What Makes a Nanobody Suit a Helix-Turn-Helix Target: Questions and Answers

The target is a DNA-binding protein with a helix-turn-helix domain, known from metagenomes.

Target sequence: MTDEVKITRQRGGNHHPLSVRLFILEHLESVGEDYIASMHRAFKDALDRVALEKGRRRRYHKPRYHSFEVKVNMLAREGLVEFTGREEESDRHQFDNWPVKPLRRYYRLK

Starting nanobody, the first current lead: QVQLVETGGGLVQPGGSLRLSCTASGFTFSNHLVTWYRQAPGKQRELVAVIYRIPSRANYTDSVRGRFTISRDNTKNMVYLQMNSLKPEDTAVYYCNVGLLNSWGQGTQVTVSS

Co-folded model of the target and the binder:
């Protein structure tokens, strides 16, 4: 049995066509800096656009926020992205009376 | 259908150099980031280098920084990985990839051995 078939090793299954890590890199190249939740939303939108372009009846399965966050942190550990030092209060819960507001922490290509 | 072809691998001694090339059919590189990955036996494929759409902008994982250089020639639709000061741990099959596509070529074998 020849092993030439094994040379076509692919990234995991084809659940969706986009690499999360490469999307983050390309996205930050385009926008300069962004925070994780915003990049996550942009990724999910990109998956929907690709599904529409391919004429798929079903939308791709999307990563959860924490799974996406792990990829940003991996890129930072690898020296490819960095925290910019910029933080913003989230405006998502402006009227919820909760004393702690989440912070948006911005990343950029390193 | 995008098809990627990597060439330039081979057997070299530690401290040696190799230059890998990546060509593609069915598209042009100029509007996409391009990456090099590698996969050693029994390990997962890992990112090595990226060249962005902005000219001359490149980045590397720490394991190869200072030793490897990625470059592109958009007029020839080519991307290169210059590999200097090679170490046994650089032994792997090397793959290029374009943009965000989940499509891979056969790769090119690099073996660094005394």
């Amino acid at each position: 049995m020849t092993d030439e078939v094994k040379i076509t090793r692919q990234r995991g299954g084809n659940h969706h066509p986009l690499s999360v890590r490469l999307f983050i890199l390309e996205h930050l190249e385009s926008v300069g800096e962004d925070y994780i939740a915003s990049m996550h939303r942009a990724f999910k939108d990109a998956l929907d656009r690709v599904a529409l372009e391919k004429g798929r009846r079903r939308r791709y399965h999307k990563p959860r926020y924490h799974s996406f966050e792990v990829k940003v942190n991996m890129l930072a550990r690898e020296g490819l992205v960095e925290f910019t030092g910029r933080e913003e209060e989230s405006d998502r819960h402006q009227f919820d009376n909760w004393p702690v507001k989440p912070l948006r922490r911005y990343y950029r290509l390193k | 259908q995008v098809q990627l072809v990597e060439t330039g691998g081979g057997l070299v001694q530690p401290g040696g150099s190799l230059r890998l090339s990546c060509t593609a059919s069915g598209f042009t590189f100029s509007n996409h980031l391009v990456t090099w990955y590698r996969q050693a036996p029994g390990k997962q494929r890992e990112l090595v280098a990226v060249i962005y759409r902005i000219p001359s902008r490149a980045n590397y994982t720490d394991s190869v920084r200072g030793r490897f250089t990625i470059s592109r020639d958009n007029t020839k639709n080519m991307v290169y990985l210059q590999m200097n000061s090679l170490k046994p741990e650089d032994t792997a099959v090397y793959y290029c990839n374009v943009g965000l596509l989940n499509s891979w070529g056969q790769g090119t074998q690099v073996t660094v051995s005394s």

Every structure and every outcome below is computed; no laboratory affinity measurement supports them.

May I ask you to tell me whether the L33M + I54K variant, changed in CDR1 and CDR2, binds the target less or more avidly than the starting design?

More avidly, by prediction, and it becomes the current lead. L33 lies against the target's L25 and E26; M33 keeps both and adds L22. At position 54 the binder's backbone hydrogen bond to E29 survives the change of side chain. Elsewhere, the binder's R65 side chain gains a hydrogen bond to the backbone of G79. Lysine's positive charge may suit this acidic neighborhood, but the two substitutions came together and cannot be credited separately.

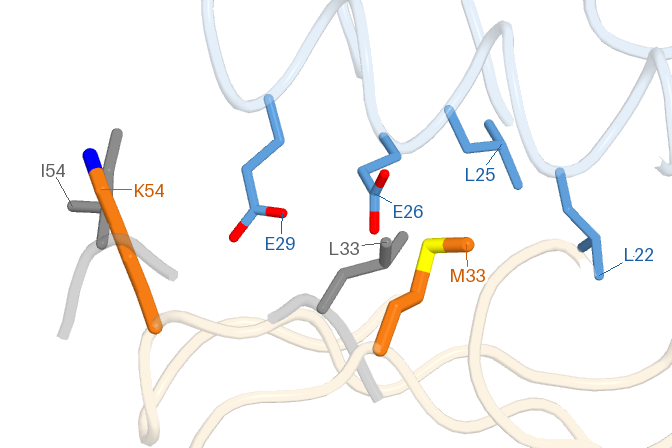
L33M and I54K with the target's L22, L25, E26 and E29; the old side chains are gray, the new ones orange and the target's residues blue. Here and below, any dashes link polar atoms that lie close in one sampled model; the text follows the consensus of the predictions, so the two can differ.

Following Y52W + N97F + L100I + S103A, one substitution in CDR2 and three in CDR3, how does the binder compare with the current lead in its binding to the target?

It is predicted to bind far worse, so the lead stays. In the lead, Y52 rests on the target's L25, E29 and L109. L100 contacts L22, F23 and E26, and its backbone bonds to that of S19. N97 and S103 make only light contacts. The model gives no reliable placement for the variant, so its contacts cannot explain the loss. Tryptophan's extra bulk at 52 is one possible cause among four substitutions.

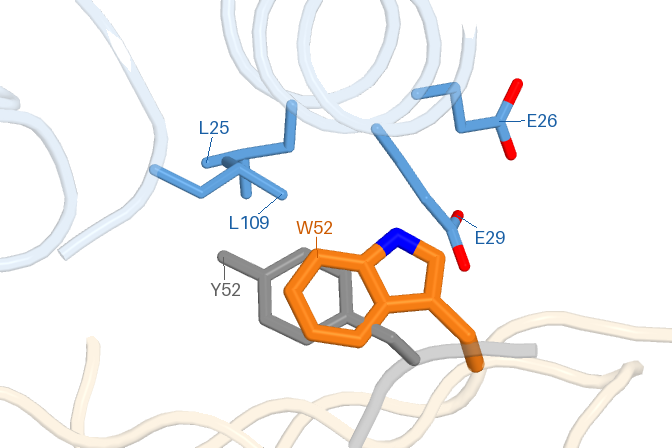
Y52W with the target's L25, E26, E29 and L109.

Identify the impact of Y52A + G99M, in CDR2 and CDR3, on the binding strength of this binder.

Predicted binding strength decreases greatly, and the lead is unchanged. Y52 is again the residue spread over the target's L25, E29 and L109, while G99 only grazes L22. Alanine is too small to replace a tyrosine ring, which may matter here. Still, the variant has no dependable pose, and methionine at 99 may share the blame.

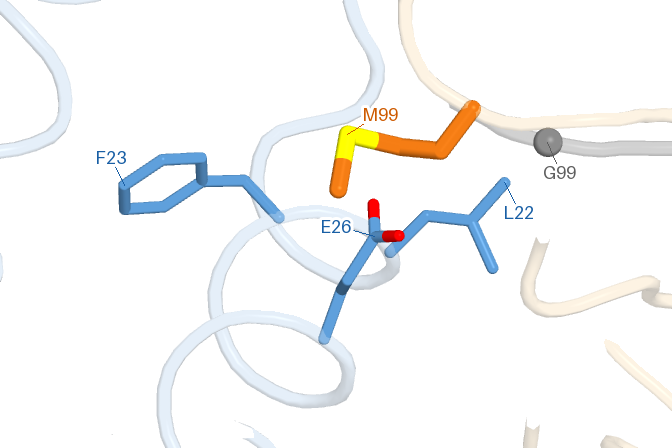
G99M with the target's L22, F23 and E26.

May I ask you to tell me whether the L101I + S103L variant, changed twice in CDR3, binds less or more avidly than the current lead?

About equally avidly, according to the prediction, so the lead is kept. L101 lightly touches the target's P17, and I101 does the same. S103 has slight contact with K6 and T8, which L103 does not hold steadily. Both positions contribute little in this pose, which probably explains why so little changes.

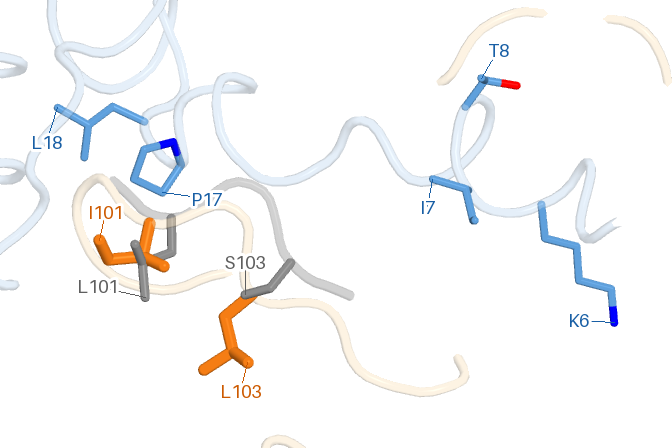
L101I and S103L with the target's K6, I7, T8, P17 and L18.

Following Y52L, a single CDR2 substitution, how does the binder compare with the current lead?

It is expected to bind worse, and the lead remains. Y52 covers the target's L25, E29 and L109; L52 keeps only E29. The binder also shifts. Its N59 side chain now bonds to the backbone of L80, and D62 forms a salt bridge with K110, but R53 loses its packing on E26 and E29 and its backbone bond to E29. Leucine is greasy but has no aromatic ring, and that missing flat surface is a likely reason.

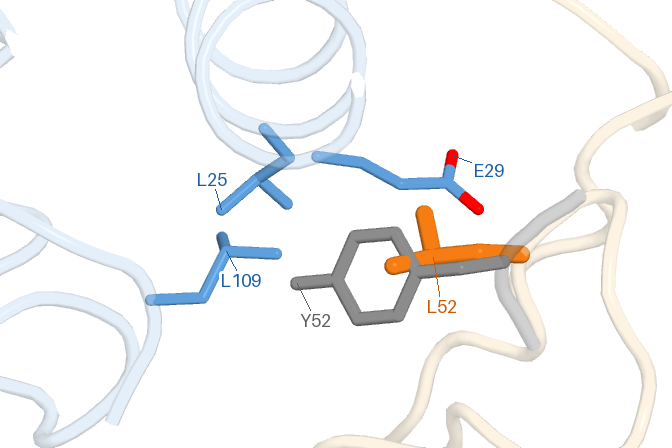
Y52L with the target's L25, E29 and L109.

Identify the impact of Y52W + R57L + L100A + L101R, two substitutions in CDR2 and two in CDR3, on binding strength.

Modelled binding strength falls steeply, and the lead stands. Before the change, Y52 and R57 both reach the target's L109, L100 sits among L22, F23 and E26, and L101 brushes P17. Afterward no pose can be trusted. Cutting L100 down to alanine removes much of its greasy surface, a plausible contributor, though none of the four can be singled out.

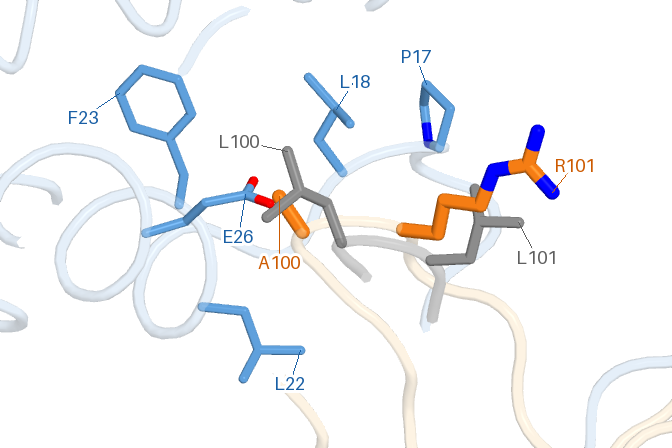
L100A and L101R with the target's P17, L18, L22, F23 and E26.

May I ask you to tell me whether the T35W + K54A + N59K + L100H variant, changed in all three CDRs, binds less or more avidly than the current lead?

Far less avidly, by prediction; the lead does not change. T35 packs against the target's L22. N59 packs on L80, and its side chain bonds to the backbone of K110. K54 offers a backbone bond to E29, and L100 contacts L22, F23 and E26. The variant's pose is too uncertain to show what becomes of these. Lysine at 59 would bring a positive charge toward the positively charged K110, one possible problem among several.

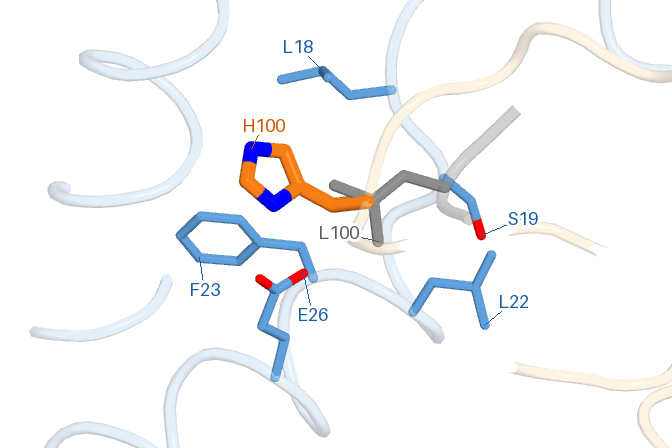
L100H with the target's L18, S19, L22, F23 and E26.

Following T35H + G99A, in CDR1 and CDR3, how does the binder compare with the current lead?

It is predicted to bind far worse, leaving the lead in place. T35 packs on the target's L22, and G99 lightly touches the same leucine. Histidine is much larger than threonine and may crowd this spot. With no settled pose to inspect, that remains a guess, and G99A cannot be cleared.

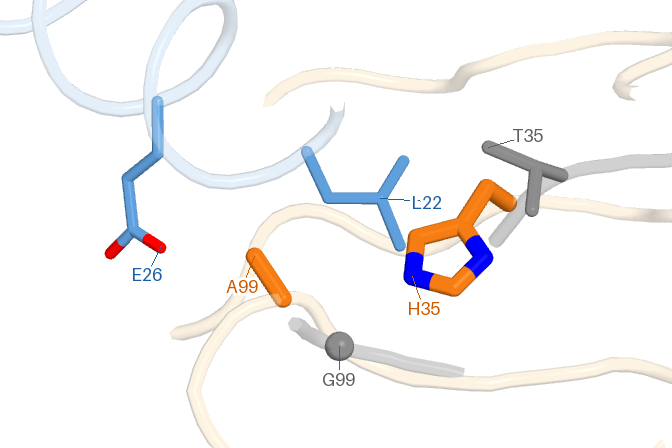
G99A and T35H with the target's L22 and E26.

Identify the impact of N59D + G99Y + L100G + S103P, one substitution in CDR2 and three in CDR3, on binding strength.

Computed binding strength drops sharply, so the lead is retained. Y99 takes up packing on the target's L22, F23 and E26, much as L100 did, while G100 merely touches L18. D59 still packs on L80 but loses the bond to the backbone of K110, and P103 holds no steady contact. The binder shifts, and R53 loses its salt bridge and other contacts with E29. Losing that pairing of opposite charges probably hurts, although the substitutions act together.

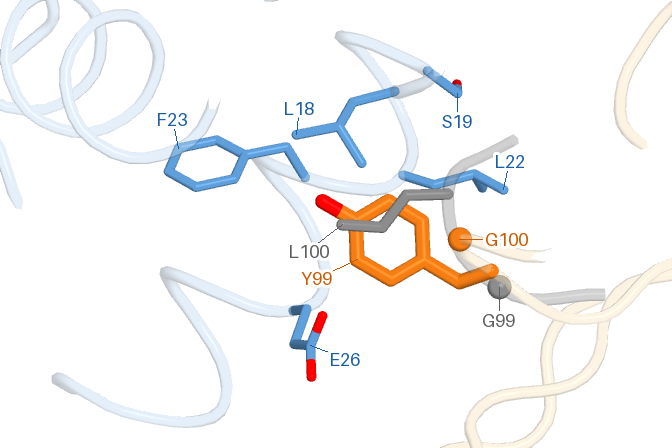
L100G and G99Y with the target's L18, S19, L22, F23 and E26.

May I ask you to tell me whether the R57G + N59H + L100T + N102F variant, changed in CDR2 and CDR3, binds less or more avidly than the current lead?

Less avidly, the model predicts, and the lead holds. G57 gives up R57's contact with the target's L109. H59 moves from L80 to L109 and K110. T100 only skims P17 and L18, and F102 packs on Q10 in place of N102's backbone bond to P17. As the binder shifts, R53 loses its packing on E26 and E29 and its bond to S30. Glycine has no side chain to replace arginine's reach, a likely part of a shared loss.

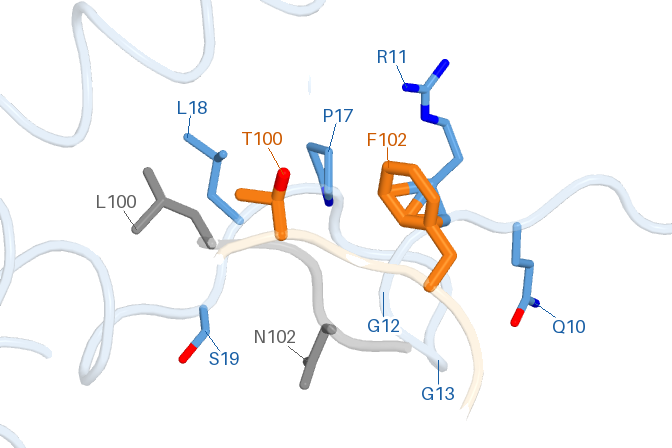
L100T and N102F with the target's Q10, R11, G12, G13, P17, L18 and S19.

Following T35V + R53I + N59D + L101Q, spread over the three CDRs, how does the binder compare with the current lead?

It is expected to bind far worse, and the lead stays. R53 has much to lose: a salt bridge with the target's E29, packing on E26 and E29, and hydrogen bonds to both glutamates and S30. T35 packs on L22, N59 on L80, and L101 barely meets P17. Isoleucine carries no charge to pair with a glutamate, which may weigh heavily. No convincing pose emerges to test this, and three other substitutions are present.

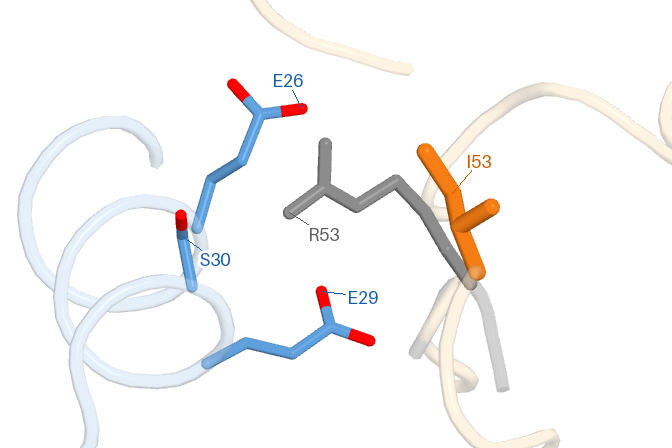
R53I with the target's E26, E29 and S30.

Identify the impact of Y52F, a lone CDR2 substitution, on binding strength.

Predicted binding strength increases, and this variant becomes the current lead. F52 keeps Y52's packing on the target's L25, E29 and L109 and adds E26. The binder shifts: N59 bonds to the backbone of L80 and D62 pairs with K110, while R53 loses packing on E26 and E29 and its backbone bond to E29. The same surrounding changes accompanied Y52L, which fared worse, so the difference probably lies in the aromatic ring that phenylalanine retains.

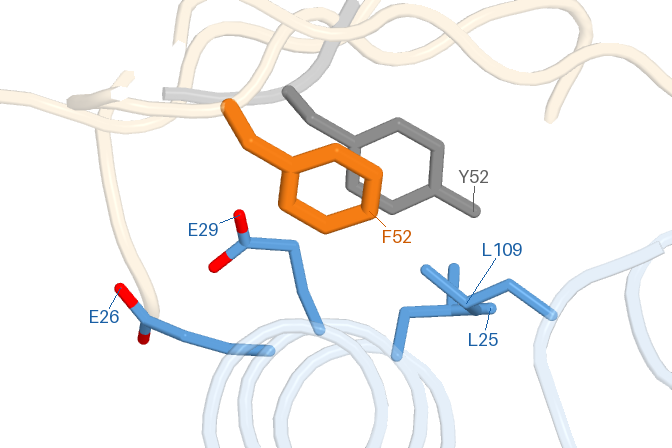
Y52F with the target's L25, E26, E29 and L109.

May I ask you to tell me whether the G26P + N59D variant, changed in CDR1 and CDR2, binds less or more avidly than the current lead?

Far less avidly, by prediction, so F52 stays in the lead. Position 26 has no steady target contact before or after. D59 still packs on the target's L80 but loses N59's bond to its backbone. The binder shifts, D62 loses its salt bridge with K110, and L100 gains packing on E26. The lost polar links may explain part of the drop, but proline's stiffness could also disturb the loop.

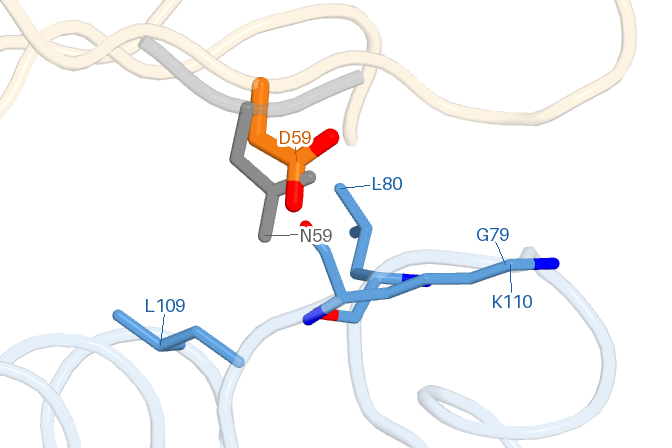
N59D with the target's G79, L80, L109 and K110.

Following T35S + F52Y + R57L + L101H, which touch all three CDRs, how does the binder compare with the current lead?

It is predicted to bind worse, and the lead is unchanged. S35 grazes the target's L22 as T35 did. Y52 loses the contact with E26 that F52 has, and L57 keeps a light touch on E29 but not on L109. H101 leaves V5 and I7 for P17, while L100 gains contacts with S19, F23 and E26. Those gains do not rescue the design; the return to a more polar ring at 52 may contribute, in line with Y52F.

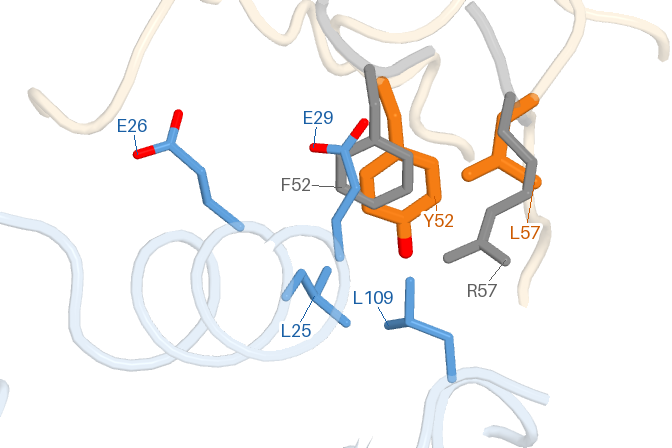
F52Y and R57L with the target's L25, E26, E29 and L109.

Identify the impact of F52L + P55A, both in CDR2, on binding strength.

Modelled binding strength decreases greatly, and the lead remains. F52 packs on the target's L25, E26, E29 and L109, whereas P55 barely meets E29. The variant yields no pose firm enough to read. Loss of the aromatic ring is a reasonable suspicion, since Y52L alone also fared worse, but P55A is not excluded.

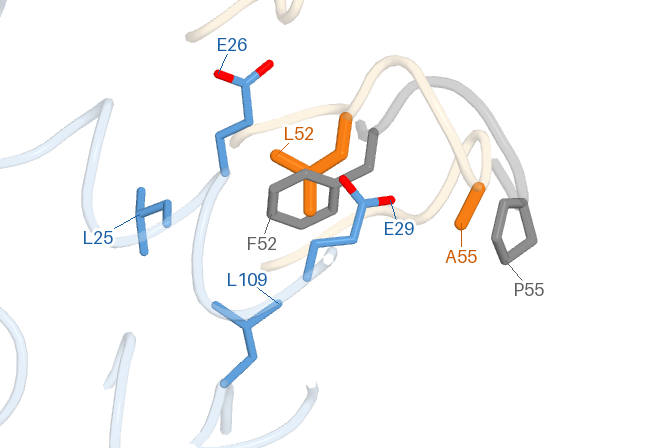
F52L and P55A with the target's L25, E26, E29 and L109.

May I ask you to tell me whether the T28S + R53K + L100V + L101D variant, changed in all three CDRs, binds less or more avidly than the current lead?

More avidly, by prediction, and it takes over as the current lead. K53 preserves R53's salt bridge with the target's E26, as its positive charge allows. Position 28 has no steady contact either way. V100 exchanges packing on L18 and L22 for a light touch on I7, and D101 gives up L101's packing on V5 and I7. These contacts do not explain the gain, and no single substitution can claim it.

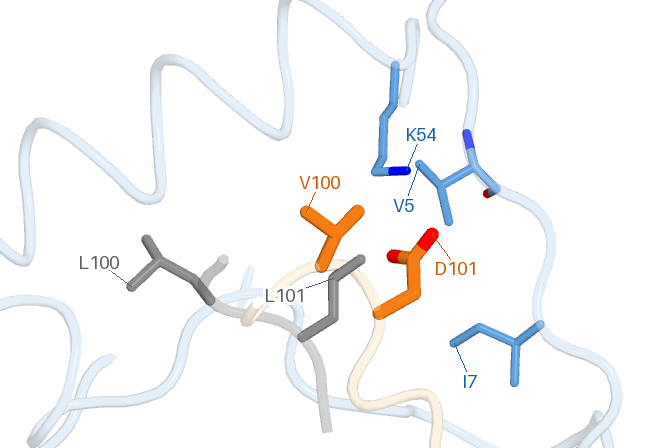
L100V and L101D with the target's V5, I7 and K54, the old binder laid onto the new pose.

Following V50L + R57T + D101T + S103N, two substitutions in CDR2 and two in CDR3, how does the binder compare with the current lead?

It is expected to bind worse, so the lead stays. L50 packs more fully on the target's L25, and T101 lightly touches P17 and L22. But T57 loses R57's salt bridge with E29, and N103 loses S103's packing on I7. After a shift, T35 and Y37 pack on L22 and V100 bonds to S19, while F52 loses E26 and K53 loses its salt bridge there. Uncharged threonine cannot replace arginine's charge pairing, a probable factor in this joint result.

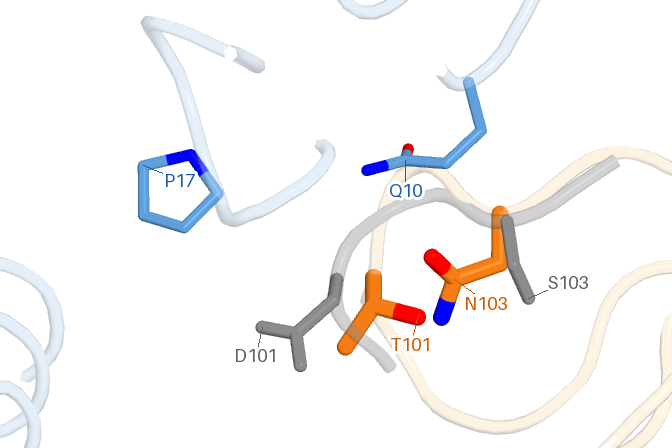
D101T and S103N with the target's Q10 and P17, the old binder laid onto the new pose.

Identify the impact of F52L + R57V + D101E + S103G, in CDR2 and CDR3, on binding strength.

Predicted binding strength falls heavily, and the lead is kept. In that lead, F52 packs on the target's L25, E26, E29 and L109, R57 pairs with E29, and S103 packs on I7; D101 has no steady contact. The variant's pose cannot be relied on. Leucine lacks the ring and valine lacks the charge, so either loss might matter, but the trial does not separate them.

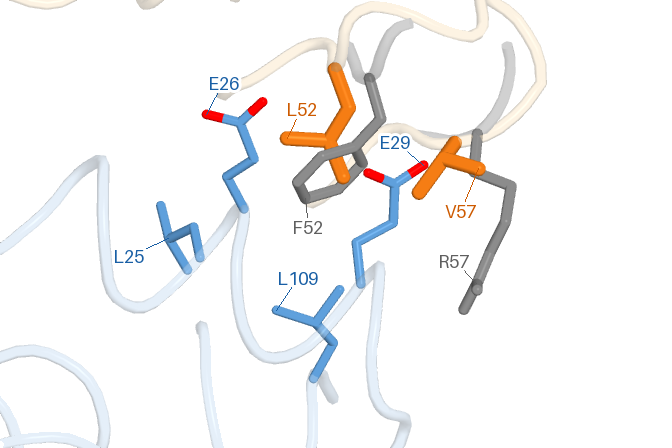
F52L and R57V with the target's L25, E26, E29 and L109.

The best design overall is therefore the one carrying L33M + I54K, then Y52F, then T28S + R53K + L100V + L101D. It is predicted to bind far better than the starting nanobody.

Final sequence: QVQLVETGGGLVQPGGSLRLSCTASGFSFSNHMVTWYRQAPGKQRELVAVIFKKPSRANYTDSVRGRFTISRDNTKNMVYLQMNSLKPEDTAVYYCNVGVDNSWGQGTQVTVSS

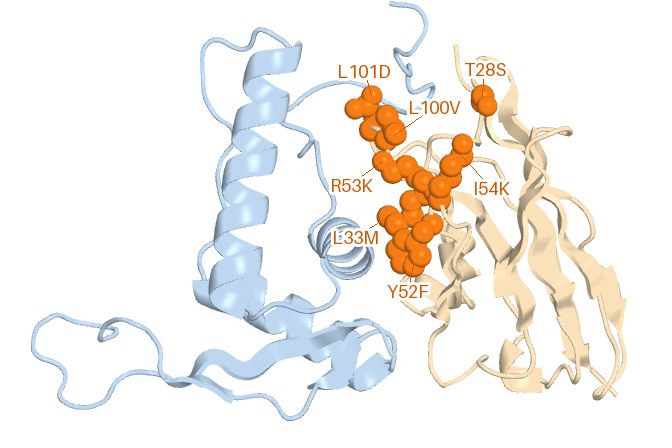
The whole final complex, with the target pale blue, the binder pale orange and the side chains that differ from the start shown as orange spheres.

What does this target want from a binder? The predictions favor a flat, greasy aromatic at position 52, set against the target's L25, E26, E29 and L109. Phenylalanine does better than tyrosine there, and leucine does worse, each tested alone; alanine and tryptophan appear only in losing combinations. Around that ring, they favor positive charge facing the target's acidic helix: lysine at 53 pairs with E26 and arginine at 57 with E29. Uncharged replacements at either position accompany losses, though never in isolation. Methionine at 33 suits L22 and E26, with its credit shared with I54K.

At the other edge, the predictions favor keeping asparagine at 59, where its side chain bonds to the backbone of L80, and D62 and R65, which reach K110 and G79. Aspartate, lysine and histidine at 59 all appear in losing combinations. Threonine at 35 is also best left alone, since every replacement tried there came with a loss. CDR3 is harder to read: valine at 100 and aspartate at 101 belong to the best design without contacts that explain why, and S103 offers modest packing on I7. Above all, the predictions advise against giving up the ring at 52, and against removing the positive charges near E26 and E29.